Interviewer: The target is a DUF551 domain-containing protein from Erwiniaceae.

Target sequence: MLKSFKWVEVGGDIPSDVLSTAYETGAGRVICAVCEVDEALQGVGFPRLVWAYLDMDYNGMICRNTGQDISQYVVRWLPVDGAA

Starting minibinder: GEVRVRVRNAAPGATAADADQLALNVEALRMITFPNDPRVAPNLEAVPQPDPLTRVVILRLGLSPAQVERLRADLEENFGDDPDVRYELEVRN

Predicted structure:
């Protein structure tokens, strides 16, 4: 079946169908995502796309591999079902 | 081996931004297909194209033949029935 690529733009409300993909983890409620990061972060060596999660309790986008809050560098993000 | 996805947005009225977005979706699809491989190289290059709506996504990870076939299947699943998307998977050894 076709997969939808429903990128969420930074600065807008999170659509309700994206909120429904949130799931509970030991670290709290999260939405798994592929994030596009801006040129400033790319300029210091980050790839354009990174795995991340939106931490719903903290309200921030956390880079999966580094644990850093990258919220200020996110251009848009693609929710992904929590399977990995 | 190097794997490339040449992708064209064939939608009526498509713009360069639409072509860029399609290429970004292919990059994201690679990450989703291989979620346990944290190496994501920069993979959009300024490769000369005869068509302003065509992009080439370069996958510089050493994919096995089985992984190439998995990627081919996921490309077909996501884009195979979309009349507005033309794509070609190229494997270079």
């Amino acid at each position: 079946m076709l997969k939808s690529f429903k990128w969420v733009e930074v600065g807008g409300d999170i659509p309700s169908d994206v909120l429904s993909t949130a799931y509970e983890t030991g670290a709290g409620r999260v939405i798994c995502a592929v994030c596009e990061v801006d040129e400033a972060l790319q300029g210091v060596g980050f790839p354009r796309l990174v795995w991340a999660y939106l931490d719903m309790d903290y309200n921030g986008m956390i880079c999966r591999n580094t644990g850093q809050d990258i919220s200020q560098y996110v251009v848009r993000w693609l929710p992904v079902d929590g399977a990995a | 081996g190097e794997v490339r996805v040449r992708v064209r947005n064939a939608a009526p009225g498509a713009t360069a931004a639409d072509a860029d977005q399609l290429a970004l979706n292919v990059e994201a699809l690679r990450m989703i297909t291989f979620p346990n491989d944290p190496r994501v190289a920069p993979n959009l290059e300024a490769v000369p194209q005869p068509d302003p709506l065509t992009r080439v996504v370069i996958l510089r990870l050493g994919l096995s033949p089985a992984q190439v076939e998995r990627l081919r299947a996921d490309l077909e699943e996501n884009f195979g029935d979309d009349p507005d998307v033309r794509y070609e998977l190229e494997v270079r050894n």

All structures and outcomes discussed here are computed predictions that no measurement has verified.

Is binding to the target preserved, improved, or reduced following L29K+F79L?

Designer: Reduced, according to the prediction. Binder L29, in the first helix, and F79, in the second, both lie against target F5. K29 keeps that contact and adds target L2, but L79 trades F5 for L2, and binder N78 also leaves F5. Weaker cover for this aromatic ring may outweigh a new salt bridge between binder D82 and target K3. The starting design remains the parent sequence, the best so far on which each mutant is built.

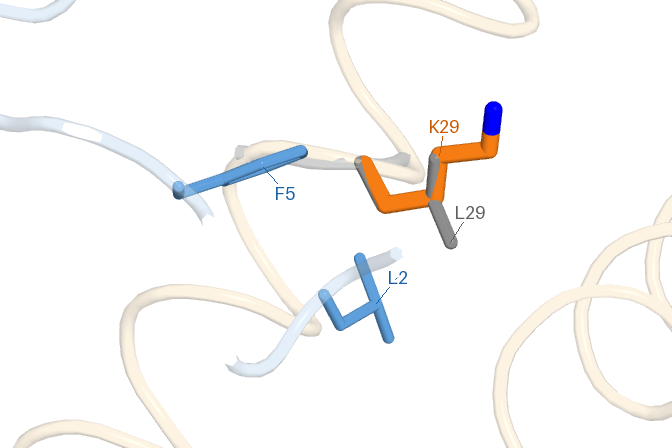
L29K beside target L2 and F5, with the old side chain gray, the new one orange and target residues blue. These views use one predicted model apiece and draw its polar contacts as dashes; a bond that most other predictions lack is treated as absent in the text.

Interviewer: What happens to binding in the N25H+M31A mutant?

Designer: It likely drops sharply. In the parent's first helix, N25 touches target F5 and hydrogen-bonds to W7, while M31 rests on target V34, L49, V50 and W51. Histidine changes the hydrogen-bonding geometry and alanine removes most of a hydrophobic side chain. The mutant has no reliable placement on the target, so I can't apportion the damage.

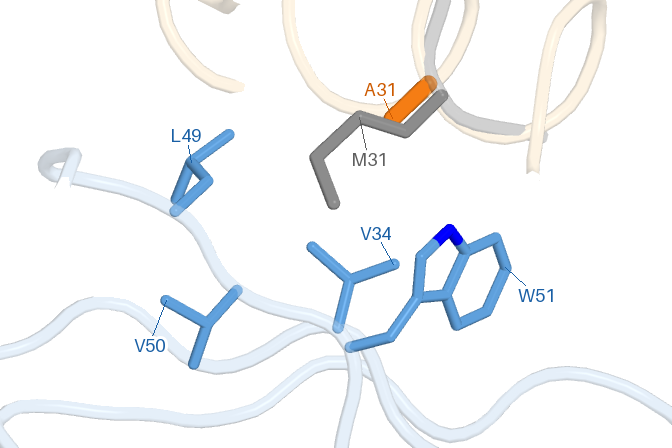
M31A, laid onto the parent's pose, with target V34, L49, V50 and W51.

Interviewer: Predict the outcome of L24F+P38K on complex formation.

Designer: Complex formation is predicted to be disfavoured. L24, in the binder's first helix, nestles against target W7, R48 and L49. Phenylalanine keeps R48 but exchanges the two hydrophobic partners for charged E36 and R76, plausibly a poorer setting for its ring. Binder loop position 38 only grazes target N65 with either side chain.

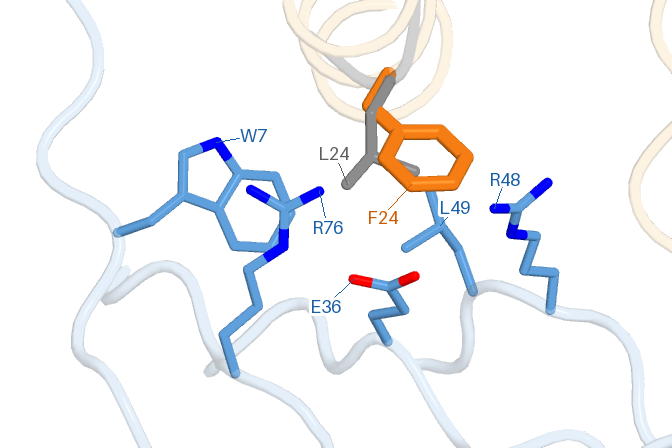
L24F among target W7, E36, R48, L49 and R76.

Interviewer: How would binding shift if the binder took on N25L+M31L?

Designer: It would likely weaken greatly, and no dependable pose emerges. Leucine's side chain cannot make the hydrogen bond from binder N25 to target W7. At binder position 31 it stays hydrophobic, but is branched and shorter than methionine. Either substitution could be responsible.

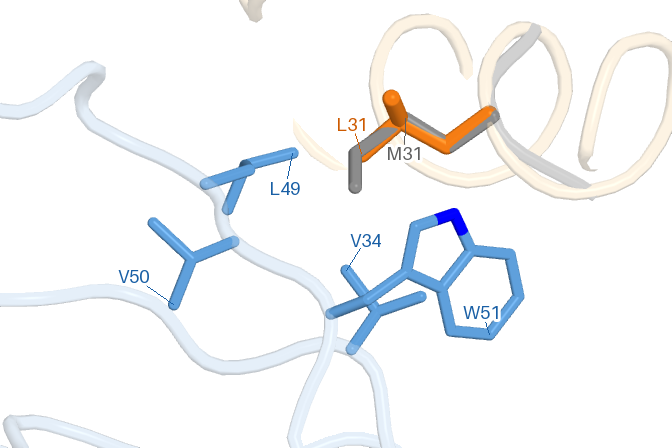
M31L, superimposed on the parent's pose, near target V34, L49, V50 and W51.

Interviewer: Does E27D+R39W make the binder–target association less stable?

Designer: No, the association is predicted to become more stable. Binder R39, in a loop, has no lasting contact, whereas tryptophan spreads over target F46, P47, V50, C63, N65 and T66. In the first helix, D27 settles against target L49, which E27 only brushed. Binder I32 and P35 also gain target W51. Burying the broad indole ring seems the likeliest benefit, though the substitutions arrive together. This mutant becomes the parent sequence.

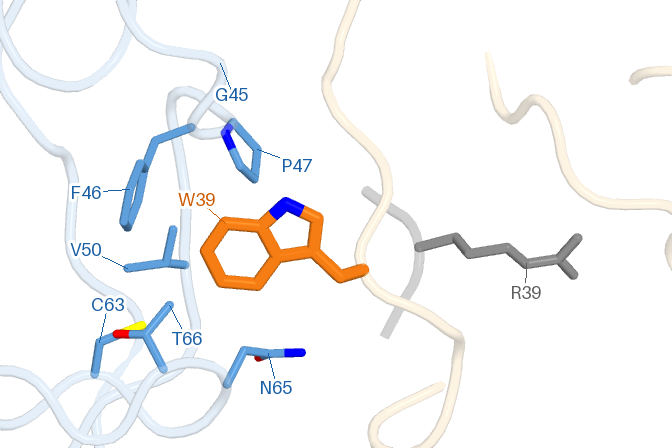
R39W with target G45, F46, P47, V50, C63, N65 and T66.

Interviewer: Is binding preserved, improved, or reduced following L24A+F79A?

Designer: The model says reduced. Binder A24 scarcely reaches target W7, R48 and L49, and A79 moves from target F5 to L2. Some contacts form around those two residues, but binder I32 and P35 lose target W51. Shrinking two large hydrophobic side chains probably leaves the interface less well filled.

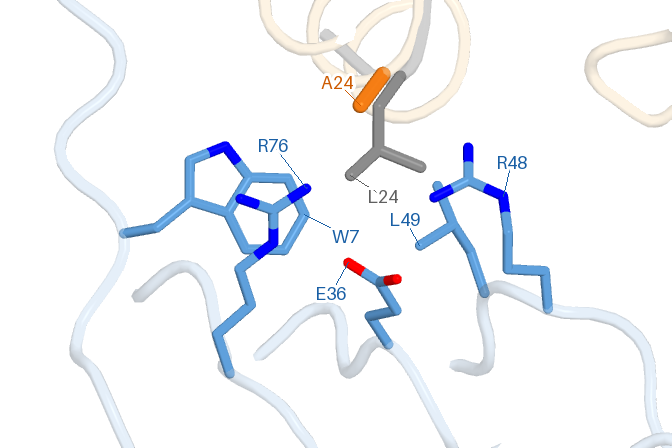
L24A alongside target W7, E36, R48, L49 and R76.

Interviewer: What happens to binding in the W39F+D74S mutant?

Designer: It likely stays put. Binder F39 keeps all of tryptophan's partners except target T66, suggesting that a smaller aromatic ring can do the same job. Position 74, in the binder's second helix, has no persistent contact before or after. The parent sequence is unchanged.

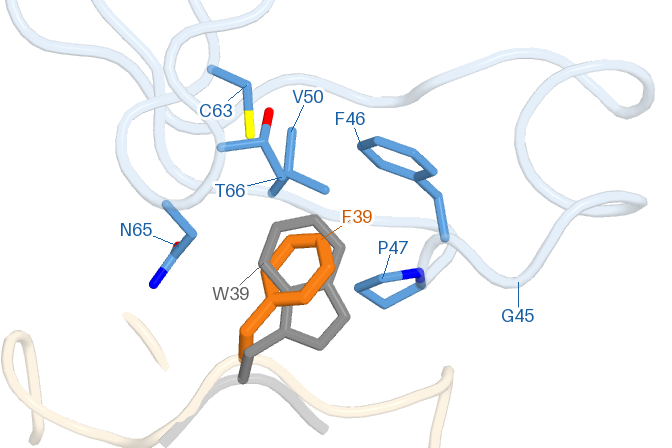
W39F by target G45, F46, P47, V50, C63, N65 and T66.

Interviewer: Predict the outcome of N25K+A28S on complex formation.

Designer: It is predicted to be strongly disfavoured, with no trustworthy pose. In the parent, binder N25 and A28 both meet target W7 from neighbouring helical turns. Lysine replaces a short, neutral amide with a long, charged chain, and serine puts a hydroxyl where a methyl group met the ring. Both could disturb that close fit.

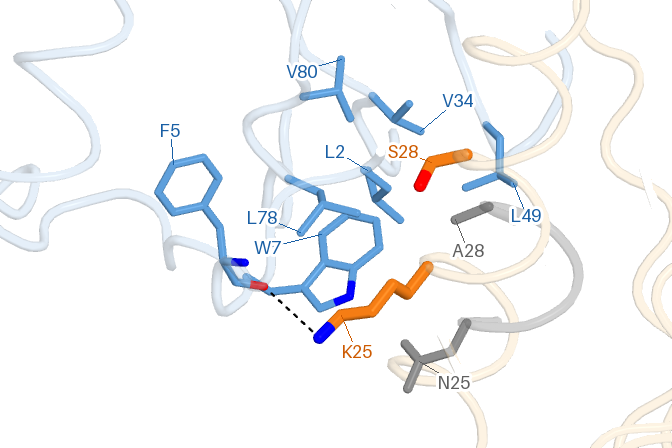
N25K and A28S with target L2, F5, W7, V34, L49, L78 and V80.

Interviewer: How would binding shift with W39R+F79Y?

Designer: It would likely weaken. Returning arginine to binder position 39 forfeits the whole patch that tryptophan covered, and binder I32 loses target W51. That supports the value of an aromatic side chain there. However, binder Y79, with its added hydroxyl, only skims target F5, so it may share the cost.

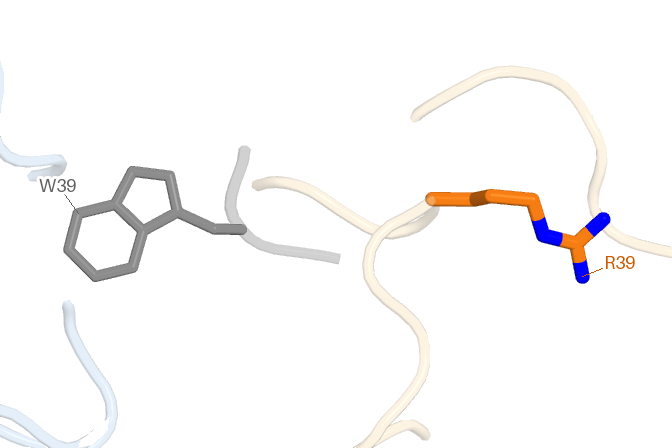
W39R, with the old binder laid onto the new pose and no target residue close enough to draw.

Interviewer: Does M31V+T33Y make the association less stable?

Designer: Yes, it is expected to become less stable. Binder V31 retains target V34, L49 and W51 but misses V50, perhaps for lack of reach. Binder A28 also loses target W7, and P35 loses its backbone hydrogen bond to target R64. Position 33, in the same helix as 31, makes no sustained contact as threonine or tyrosine.

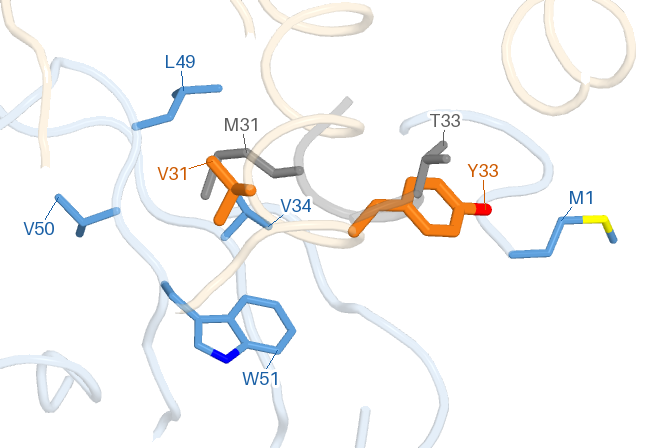
M31V and T33Y with target M1, V34, L49, V50 and W51.

Interviewer: Is binding preserved, improved, or reduced following D20E+R30I?

Designer: Improved, in the model. Both positions lie in the binder's first helix and have no stable contact in the parent. Glutamate, one carbon longer than aspartate, forms a salt bridge with target R48, while I30 still finds no partner. The bridge is the plausible gain, although I30 could help indirectly. The improvement comes despite binder D27 losing target L49 and W39 losing target F46 and P47. This is the new parent sequence.

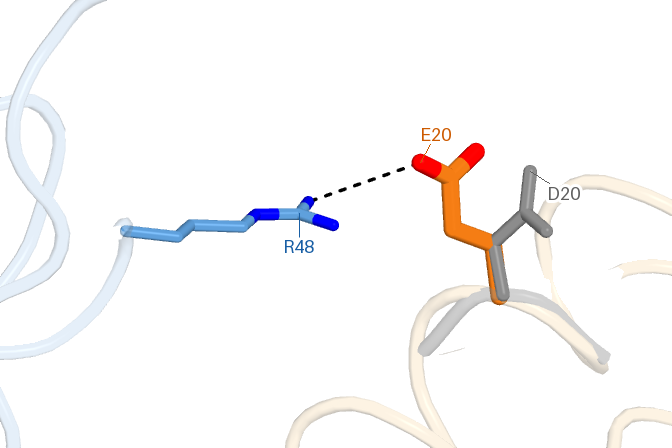
D20E next to target R48.

Interviewer: What happens to binding in the L24W+A41Y mutant?

Designer: It likely stays about level. Binder W24 keeps target R48 and L49 but gives up W7. In the loop, A41 touches only target P47, whereas tyrosine adds V50, W51 and a hydrogen bond to N65. A loss at one position may offset a gain at the other. Neither substitution is carried forward.

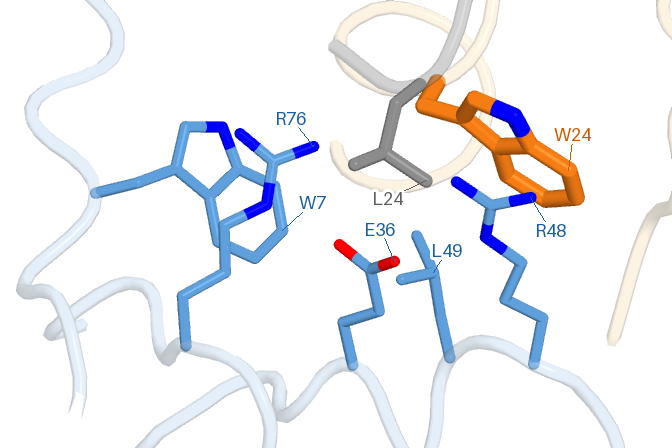
L24W amid target W7, E36, R48, L49 and R76.

Interviewer: Predict the outcome of M31I+P42E on complex formation.

Designer: The prediction is that it is disfavoured. Like valine, isoleucine at binder position 31 holds target V34, L49 and W51 but not V50, so hydrophobicity alone may not replace methionine's long, flexible chain. In the binder's loop, E42 gains a firmer contact with target P47 while A41 loses its own. Removing proline might also loosen that loop.

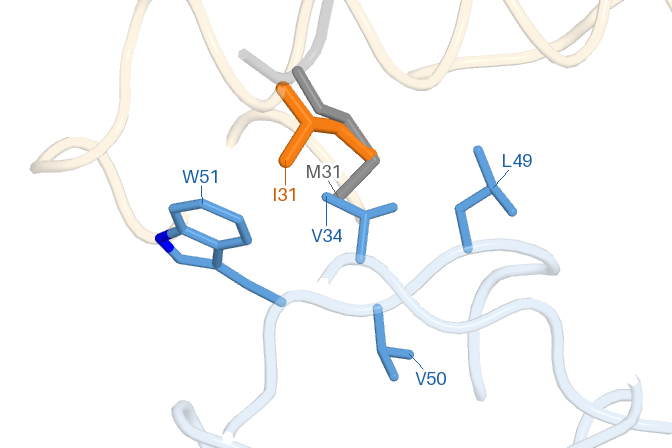
M31I facing target V34, L49, V50 and W51.

Interviewer: How would binding shift if the binder took on N25P+E77R?

Designer: It would likely weaken a great deal. Binder P25 still touches target F5 but has no hydrogen bond to W7, and proline tends to distort a helix. In the second helix, E77 lies against target M1 and K3, while arginine contacts neither, perhaps repelled by the lysine. The hydrogen bond from binder Q21 to target R76 goes too, as does binder F79's contact with target F5.

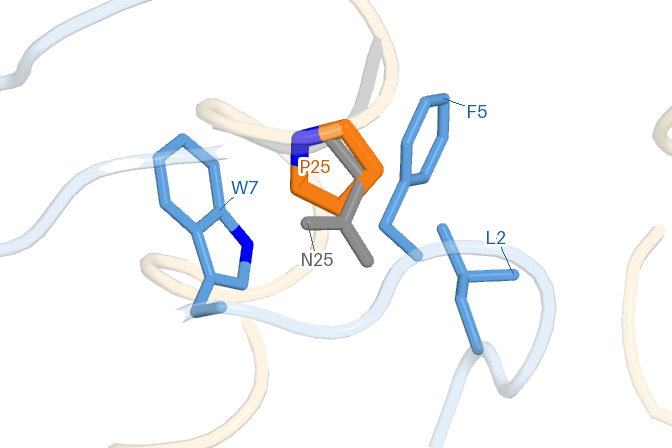
N25P near target L2, F5 and W7.

Interviewer: Does D74N+N78E make the association less stable?

Designer: No, predicted stability is about the same. Binder position 74 again makes no steady contact. N78, in the second helix, hydrogen-bonds to the backbone of target L2 and K3, whereas glutamate merely brushes M1 and F5. Binder L29 also slips off target F5. The contacts don't explain why these losses cost so little. The parent sequence stays.

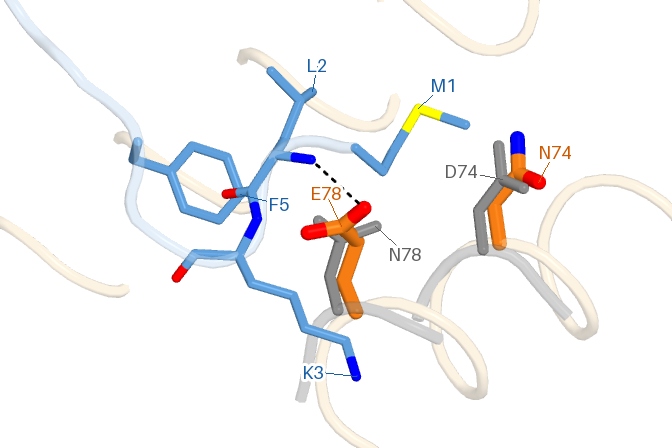
N78E and D74N with target M1, L2, K3 and F5.

Interviewer: Is binding preserved, improved, or reduced following N25L+M31W?

Designer: Greatly reduced, by prediction, and the binder's position becomes uncertain. Tryptophan may be too bulky for the space binder M31 fills against the target's strands. But N25L again removes the side chain that hydrogen-bonds to target W7, and that could suffice by itself.

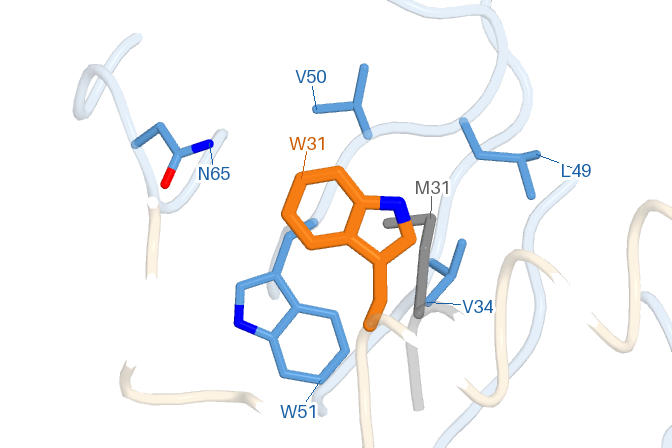
M31W with target V34, L49, V50, W51 and N65.

Interviewer: What happens to binding in the M31K+P35Y mutant?

Designer: It likely goes down. Binder K31 keeps target L49 and W51 but loses V34 and V50, and its charge probably suits this hydrophobic patch poorly. In the loop, Y35 keeps target W51 and adds A84, but lacks proline's backbone hydrogen bond to target R64. Binder L24 and A28 both lose target W7, and a new salt bridge from binder D81 to target K3 evidently doesn't compensate.

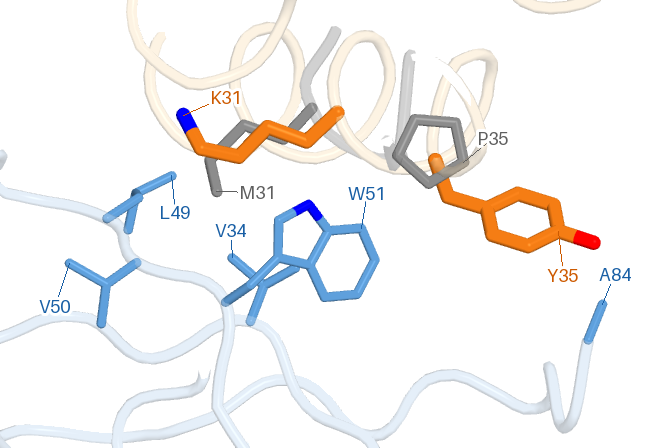
M31K and P35Y with target V34, L49, V50, W51 and A84.

Interviewer: Predict the outcome of M31A+P35E on complex formation.

Designer: It is predicted to be heavily disfavoured. Of methionine's four target partners, binder A31 retains only a glancing contact with W51. Binder E35 stays on target W51 and swaps the backbone hydrogen bond to R64 for a salt bridge. With binder N25 intact, this suggests that emptying the hydrophobic site is costly in itself, though losing proline may contribute.

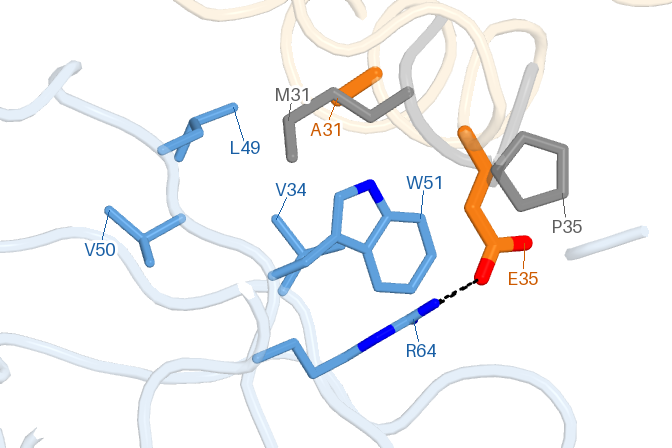
M31A and P35E with target V34, L49, V50, W51 and R64.

Interviewer: Which design comes out best overall?

Designer: The one carrying E27D+R39W and D20E+R30I. It is predicted to bind far better than the starting design, with a confidently modelled interface.

Final sequence: GEVRVRVRNAAPGATAADAEQLALNVDALIMITFPNDPWVAPNLEAVPQPDPLTRVVILRLGLSPAQVERLRADLEENFGDDPDVRYELEVRN

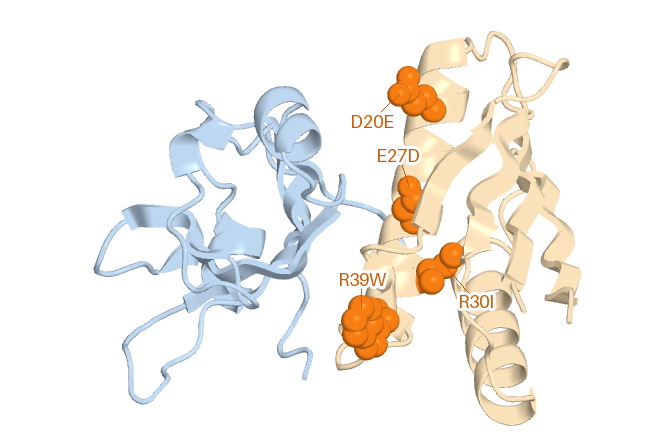
The final complex, with the target pale blue, the binder pale orange and side chains that differ from the start as orange spheres.

Interviewer: What does this target want from a binder?

Designer: The predictions favour a first helix that keeps M31 against target V34, L49, V50 and W51, and N25 hydrogen-bonded to target W7. Every mutant that alters either fares worse, much worse whenever N25 changes, although each carries a second substitution. Around them, the models favour binder L24 and a small A28 against target W7, L29 and F79 on target F5, and I32 and P35 on target W51.

Polar support comes from binder E20 pairing with target R48, Q21 bonding to target R76, P35's backbone bonding to target R64, and E77 lying beside target K3. At binder position 39, tryptophan or phenylalanine looks preferable to arginine, though tryptophan's contacts diminish in the final design. Binder positions 74 and 78 appear tolerant.

The predictions argue against shortening, branching or charging the side chain at binder position 31, replacing the asparagine at 25, or trimming the hydrophobic residues at 24 and 79. An extra salt bridge appears useful when that core is intact, but does not rescue the mutants that disrupt it.